# Substitutions in a minibinder against a Bacteroidota fibronectin type III-like domain

The starting design was a 74-residue minibinder that rested two helices against a fibronectin type III-like domain-containing protein from Bacteroidota. The target sequence may represent just one domain of that protein. All structures and binding outcomes described here were computed, not measured.

Target sequence: MYPFGYGLSYTTFAYSNLKVYPDTIQPDGKVTVSVDVKNTGKRDGQDVVQLYLRDVYSSVTTPRKNLKGFSRVSIKAGDTKTVTFELTSDELSLWNRQMKNVVEPGDFVVMVGSNSANLTLKKKFTVIGQ

Starting binder: QRARLESIEVVGVRIRFNAGSLSDLIRAFNALEDAYERQEPSLSPAERAAFDRAFERLFDLMDEAKRERERRRR

Structure prediction before any mutation:
């Protein structure tokens, strides 16, 4: 079954080995996300690897997943590539009710897949507060 | 290079953006995602295909903008 989403591919991809580290950071810290993407079909192809975040604790009323990273990769049939993303305050911050751009403590869910409708791998990290 | 105001209109949703700005393209993408999630249960196959084309256009623009930023930074 071909994944739904953005653009059709003549090959298929499988995601595995999602790593999110460290799993706990300070607000000004950095989280590294890596994932393996295998071309499981018989044709070479490109995949757009998408990283979404969901802010579990949310101080605002609109909990949703937000695209925070993407990478277009070319993978030969049968090959696997590792894709890496870095998340910092640029990706984690929000504008609070006081109009300050801050990283709030709490849990974040990293979701990775080939489109927003087919996010197959998820892992959590935590921003600790004072 | 410069402010390039473009828009996407799909299934009653209109999203405007500056195609020269990676951050604005990402904002537009996330807005389209929100619209898709709200409508997805009721979308026809044709309407879903229209959303797919809109997302593909935004990804192409974002990928191009990302490459342009990288070239300028060497």
């Amino acid at each position: 079954m071909y994944p739904f989403g953005y653009g059709l591919s003549y090959t298929t991809f499988a995601y595995s080995n999602l790593k999110v580290y460290p799993d706990t950071i300070q607000p000004d810290g950095k989280v590294t996300v890596s994932v393996d993407v295998k071309n499981t079909g018989k044709r070479d192809g490109q995949d757009v690897v998408q990283l979404y975040l969901r802010d579990v604790y949310s101080s605002v009323t609109t909990p949703r997943k937000n695209l925070k990273g993407f990478s277009r990769v070319s993978i030969k049939a049968g090959d696997t590539k590792t894709v890496t993303f870095e998340l910092t305050s640029d990706e984690l911050s929000l504008w609070n009710r006081q109009m300050k751009n801050v990283v709030e403590p709490g849990d974040f869910v990293v979701m990775v897949g080939s489109n927003s409708a087919n996010l197959t791998l998820k892992k959590k990290f935590t921003v600790i507060g004072q | 290079q410069r402010a390039r105001l473009e828009s996407i209109e799909v299934v009653g949703v209109r999203i405007r953006f500056n195609a020269g700005s990676l951050s604005d393209l990402i904002r537009a993408f996330n807005a389209l995602e929100d619209a898709y999630e709200r409508q997805e249960p009721s979308l026809s196959p044709a309407e879903r295909a229209a959303f797919d084309r809109a997302f593909e256009r935004l990804f192409d623009l974002m990928d191009e903008a990302k490459r342009e930023r990288e070239r300028r930074r060497r």

Helix 1 of the binder lay across the target's Y6, Y52, N66, L67 and F70, and formed a salt bridge with target K65. Helix 2 covered the target's Y6, V48, Q50 and F70, and paired acidic side chains with target R72. Each trial altered the template, meaning the best design up to that point, and was compared with it. Substitutions always refer to the binder.

## Trial 1: E9→S

E9, on the binder's first strand, had no stable contact with the target. According to the structural model, E9→S left binding unaffected. Serine made no contact either, as suited a position away from the interface. The template was kept.

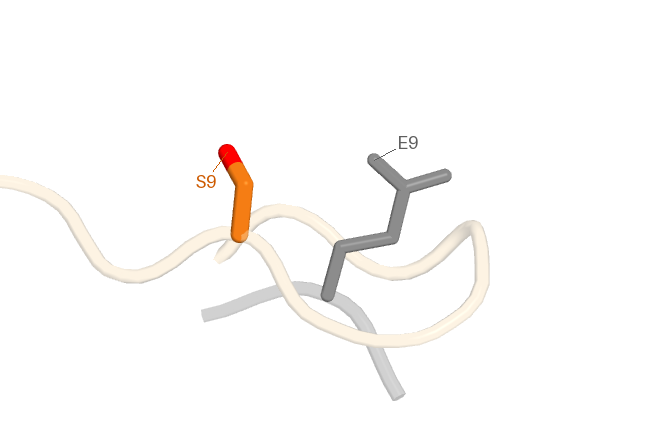
E9→S, with no target residue near enough to draw; close-ups show the old side chain in gray, the new in orange and target residues in blue. In every panel, a dashed line is a polar contact in that particular model; the discussion ignores those that don't recur across predictions.

## Trial 2: D34→N and D52→E

D34 in helix 1 had no lasting contact, and D52 in helix 2 grazed the target's G5 and Y6. As a result of the pair, predicted affinity was neither gained nor lost. N34 settled against target P63, while E52 brushed target Y2 and F4. These peripheral contacts apparently counted for little, and neither substitution was retained.

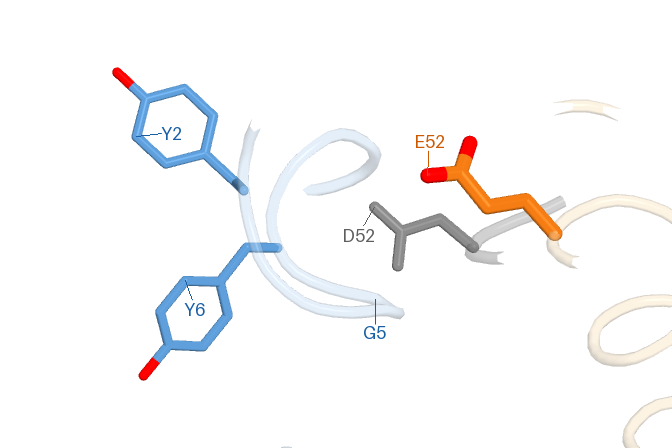
D52→E beside target Y2, G5 and Y6.

## Trial 3: F29→M and D63→P

F29 in helix 1 packed against the target's Y6 and L67, and D63 in helix 2 formed a salt bridge with target R72. In the presence of both substitutions, modelled binding appeared diminished, and the binder could not be placed reliably. Proline tends to disrupt helices and methionine lacks a flat aromatic face, so either could have been responsible. Both were dropped.

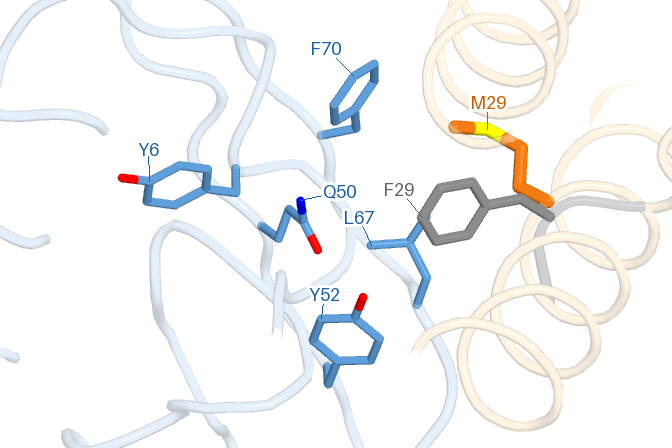
F29→M with target Y6, Q50, Y52, L67 and F70.

## Trial 4: E33→Q and E56→D

E33 in helix 1 hydrogen-bonded to the target's Y6, Y52 and S116 and leaned on Y52. E56 in helix 2 skimmed target Y6 and G7. According to the model, the pair left binding about the same. Q33 kept the bonds to Y6 and S116, and D56 still grazed Y6, suggesting that the charge at 33 was dispensable. The template stood.

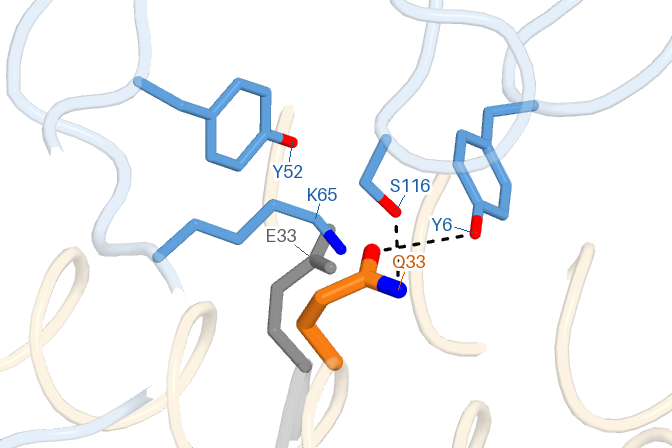
E33→Q among target Y6, Y52, K65 and S116.

## Trial 5: E33→M and E56→D

The same two residues were replaced, E33 with its hydrogen bonds and E56 with its glancing contacts. Computed affinity neither rose nor fell as a result. M33 rested on target S116, and D56 brushed target F4 and Y6. Even the hydrogen bonds at 33 seemed expendable, perhaps because they merely replaced bonds to water. Neither change was kept.

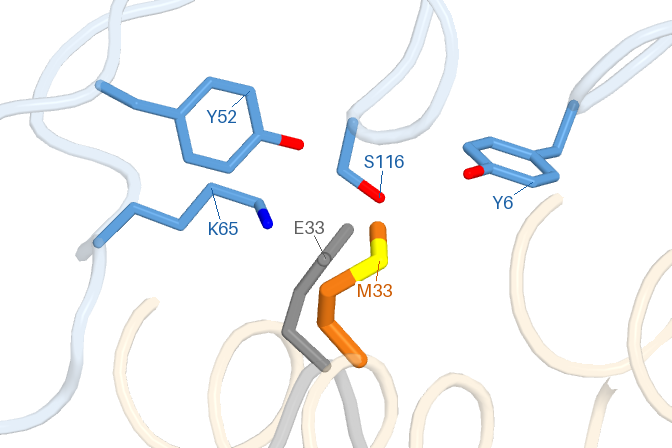
E33→M with target Y6, Y52, K65 and S116.

## Trial 6: E37→Q and R48→Q

E37 in helix 1 formed the salt bridge with target K65, while R48 in helix 2 had no regular partner. With both replaced, predicted binding appeared unaffected. Q37 only grazed the target's R64, K65 and S116, Q48 brushed its Y2 and F4, and binder E33 lost its bond to target Y52. The salt bridge probably contributed little, as is common near solvent. The template was unchanged.

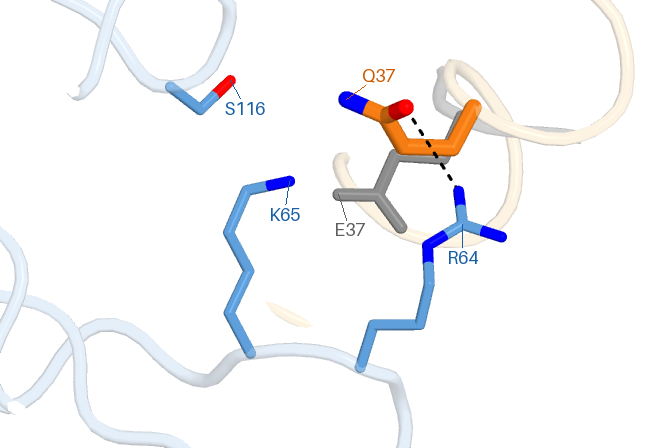
E37→Q near target R64, K65 and S116.

## Trial 7: F59→I and D63→V

Both positions lay in helix 2, where F59 covered the target's Y6, V48, Q50 and F70 and D63 paired with target R72. According to the structural model, the substitutions increased binding. I59 touched only V48, while V63 packed against F70 and R72. A nonpolar side chain may have suited the F70 ring and arginine's hydrocarbon stem, and a smaller residue at 59 may have eased the fit, but the effects were not separated. This design became the template.

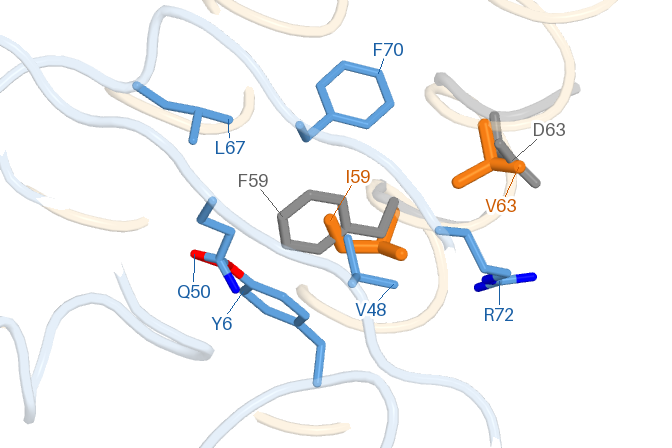
F59→I and D63→V against target Y6, V48, Q50, L67, F70 and R72.

## Trial 8: M62→L

M62 in helix 2 lay against target F70. As a result of M62→L, predicted affinity was lost. Leucine still touched F70, but binder I26 no longer did, and binder E33 lost its bond to target Y52. The branched side chain may have disturbed packing that flexible methionine accommodated. M62 stayed.

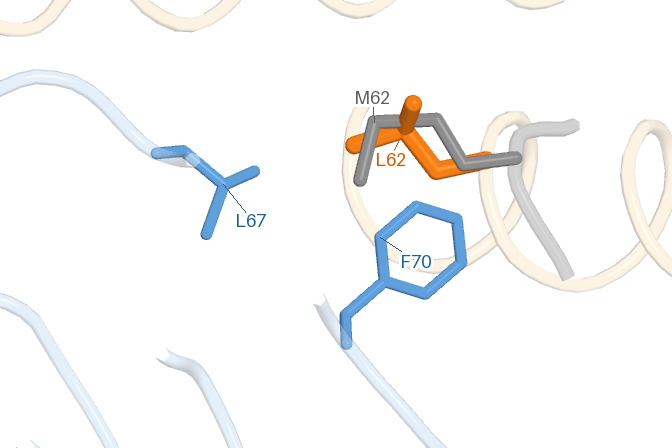
M62→L beside target L67 and F70.

## Trial 9: E33→A

In this template, E33 hydrogen-bonded to the target's Y52 and S116 and packed against S116. In the presence of alanine, modelled binding appeared unaffected. A33 scarcely reached S116, further evidence that glutamate offered little net benefit here. The substitution was not adopted.

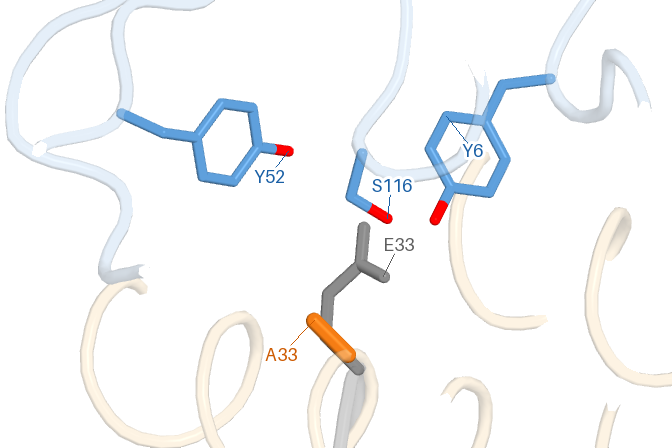
E33→A with target Y6, Y52 and S116.

## Trial 10: E56→D

E56 made only light contact with the target's G7 and L8. According to the model, shortening it left binding unchanged. D56 still grazed G7, and binder E33's bond to target Y52 disappeared without evident cost. Position 56 seemed marginal, and the template was kept.

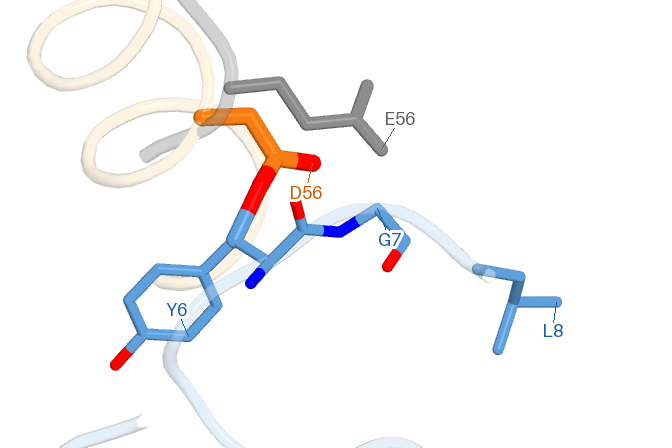
E56→D near target Y6, G7 and L8.

## Trial 11: R48→M

R48 in helix 2 had no persistent target contact. R48→M brought neither gain nor loss in predicted affinity. Methionine found no partner either, so its nonpolar surface presumably had nothing on the target to cover. R48 remained.

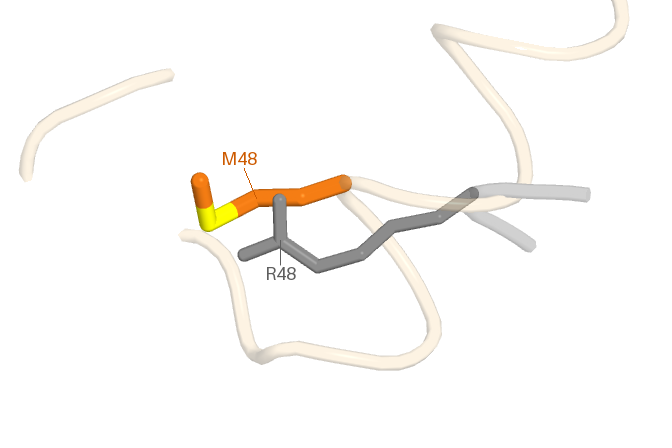
R48→M, with no target residue close enough to show.

## Trial 12: N30→S

N30 in helix 1 packed against the target's N66 and L67 and hydrogen-bonded to the L67 backbone. With serine in its place, computed binding appeared diminished. S30 barely reached L67, and a new contact between binder I26 and that residue did not compensate. Serine was probably too short to satisfy the backbone at the strand's edge. N30 was retained.

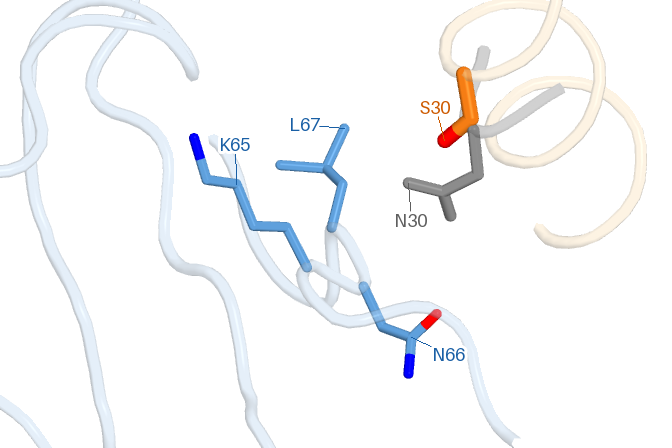
N30→S alongside target K65, N66 and L67.

## Trial 13: M62→L and K66→R

In helix 2, M62 and K66 both packed against target F70, and K66 also hydrogen-bonded to its backbone. According to the structural model, the pair decreased binding. L62 and R66 preserved these contacts, which therefore did not explain the decline. M62→L had been unfavorable alone and could account for it, with no sign of rescue by arginine. Both were discarded.

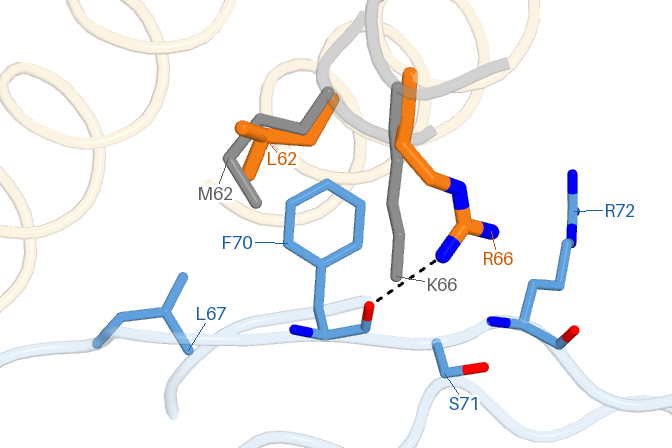
M62→L and K66→R around target L67, F70, S71 and R72.

## Trial 14: L22→F and V63→W

L22 in helix 1 touched target F70, and V63 in helix 2 touched target F70 and R72. As a result of the two substitutions, predicted affinity fell sharply, and no dependable binding arrangement emerged. Two larger rings may have overcrowded the space around F70, although neither could be blamed individually. The template stood.

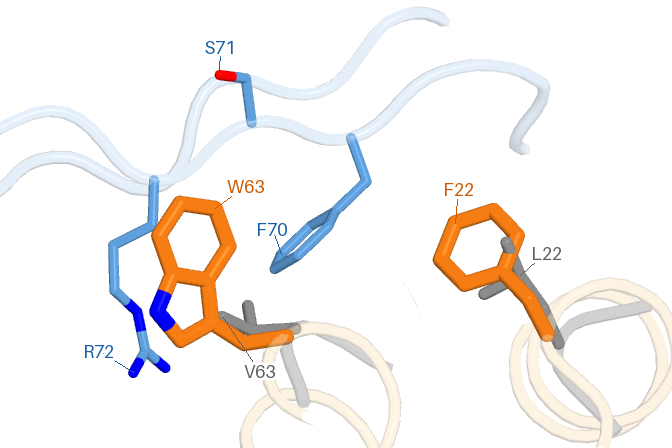
L22→F and V63→W near target F70, S71 and R72.

## Trial 15: I26→M

I26 in helix 1 packed against target F70. In the presence of methionine, modelled binding appeared enhanced. M26 reached the target's L67 and K68 as well as F70, although binder E33 lost its bond to target Y52. The longer, unbranched side chain probably followed the strand's surface more closely. This substitution was carried into the template.

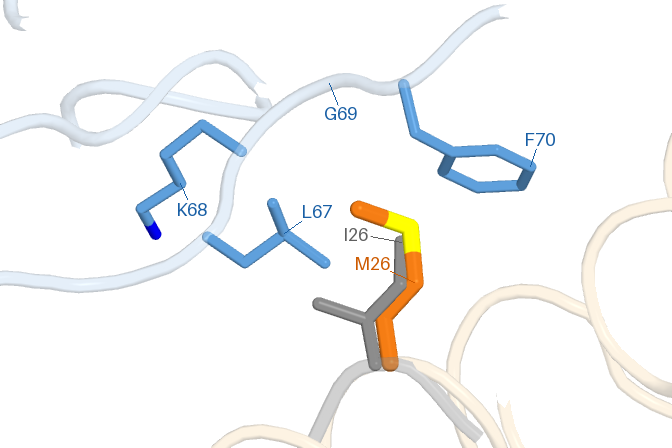
I26→M along target L67, K68, G69 and F70.

## Trial 16: V63→F

V63 sat against the target's F70 and R72. According to the model, V63→F left binding about level. F63 also reached target V48 and S71, and binder E33 gained contacts with target Y52 and S116. However, binder N30 stopped packing on target L67, and binder I59 left target V48. The ring apparently traded some contacts for others, and valine was kept.

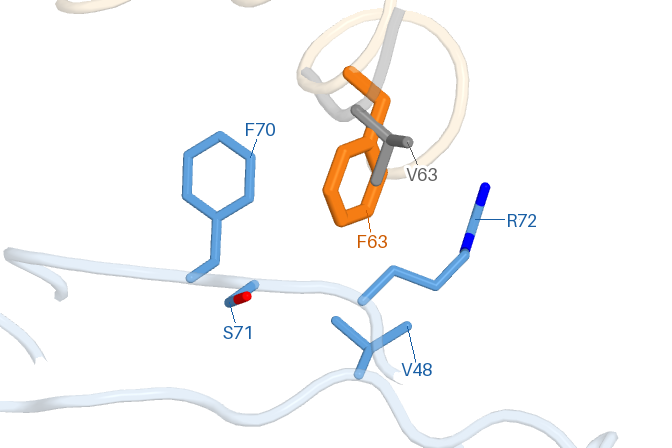
V63→F with target V48, F70, S71 and R72.

## Trial 17: Y36→F

Y36 in helix 1 just brushed target M1. Removing its hydroxyl neither added to nor subtracted from predicted affinity. F36 had no stable contact, suggesting that the original touch was incidental. The template was unchanged.

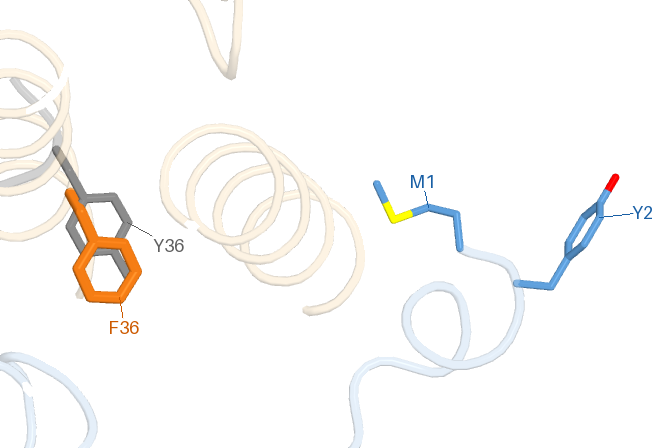
Y36→F near target M1 and Y2.

## Trial 18: E33→L and D60→M

E33 in helix 1 now hydrogen-bonded only to target S116, and D60 in helix 2 formed a salt bridge with target R72. In the presence of both substitutions, computed binding appeared greatly enhanced. The binder shifted, and L33 packed against the target's Y52 and K65, while M60 had no lasting contact. Binder E37 gained packing and a backbone hydrogen bond with target R64, and binder I59 reached target Q50.

Leucine may have fitted between the tyrosine ring and lysine stem in a way that glutamine, methionine and alanine had not in earlier templates. Losing the salt bridge at 60 may also have freed the binder to move, so neither substitution could take sole credit. Both entered the template.

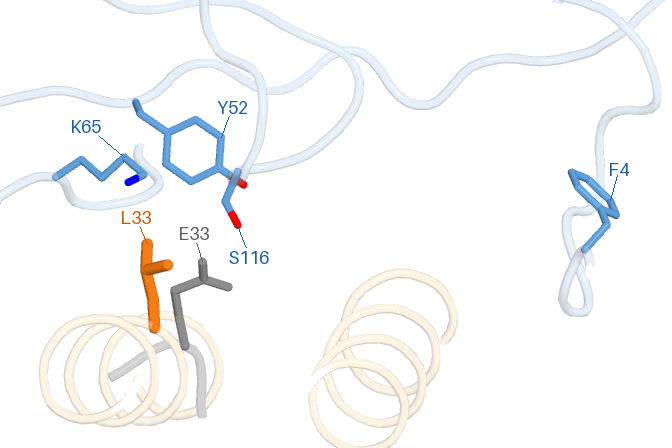
E33→L among target F4, Y52, K65 and S116.

## Trial 19: F29→H and M62→L

F29 in helix 1 packed against the target's Y52 and L67, and M62 in helix 2 against its L67 and F70. According to the structural model, the pair greatly decreased binding. H29 kept both partners, but L62 lost L67. Binder E37 gained packing on target K65 while losing its bond to the target R64 backbone. Burying polar histidine may have compounded the penalty seen earlier with M62→L, though it was not tried alone. Both were dropped.

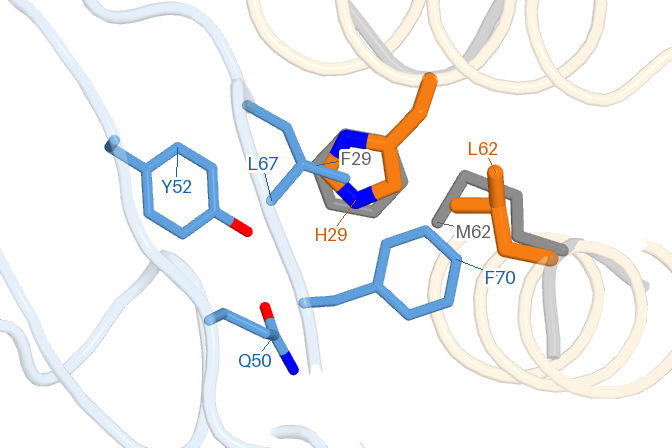
F29→H and M62→L with target Q50, Y52, L67 and F70.

## The resulting design

The best design came from trial 18 and carried I26→M, E33→L, F59→I, D60→M and D63→V. It was predicted to bind far better than the starting design, with a confidently modelled interface.

Final binder: QRARLESIEVVGVRIRFNAGSLSDLMRAFNALLDAYERQEPSLSPAERAAFDRAFERLIMLMVEAKRERERRRR

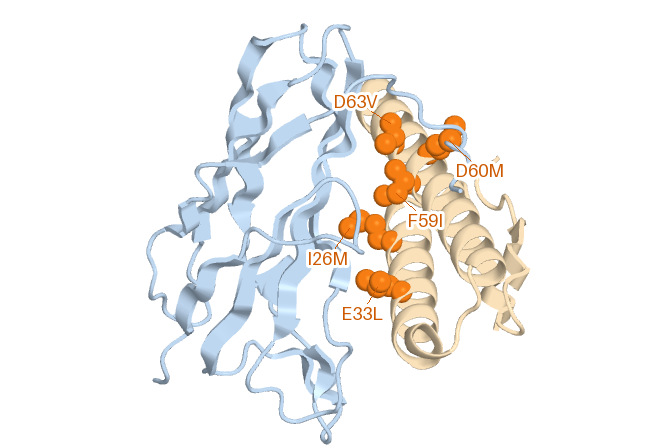
The final complex, with the target in pale blue, the binder in pale orange and side chains that differ from the start as orange spheres.

## What this target wants from a binder

The predictions favored nonpolar coverage of the target's L67 and F70. Binder L22, M26, M62 and V63 surrounded F70, with flexible methionine preferred over isoleucine at 26 and over leucine at 62. Binder F29 and L33 covered target Y52 and reached L67 and K65 respectively, while binder I59 covered target V48 and Q50. The support for L33, I59 and V63 came from paired substitutions, as did that for M60, which had no stable contact.

The favored polar contacts were to the target's backbone: binder N30 to L67, K66 to F70 and E37 to R64. Only N30 was tested alone, and it appeared to need more reach than serine offered. Salt bridges seemed less important, since both to target R72 were removed in designs predicted to improve. Changes at binder positions 9, 34, 36, 48, 52 and 56 made little computed difference.

The predictions argued against leucine at 62 and serine at 30. Less directly, they argued against replacing F29, putting proline at 63, or adding large rings at 22 and 63 together, although phenylalanine at 63 alone was tolerated.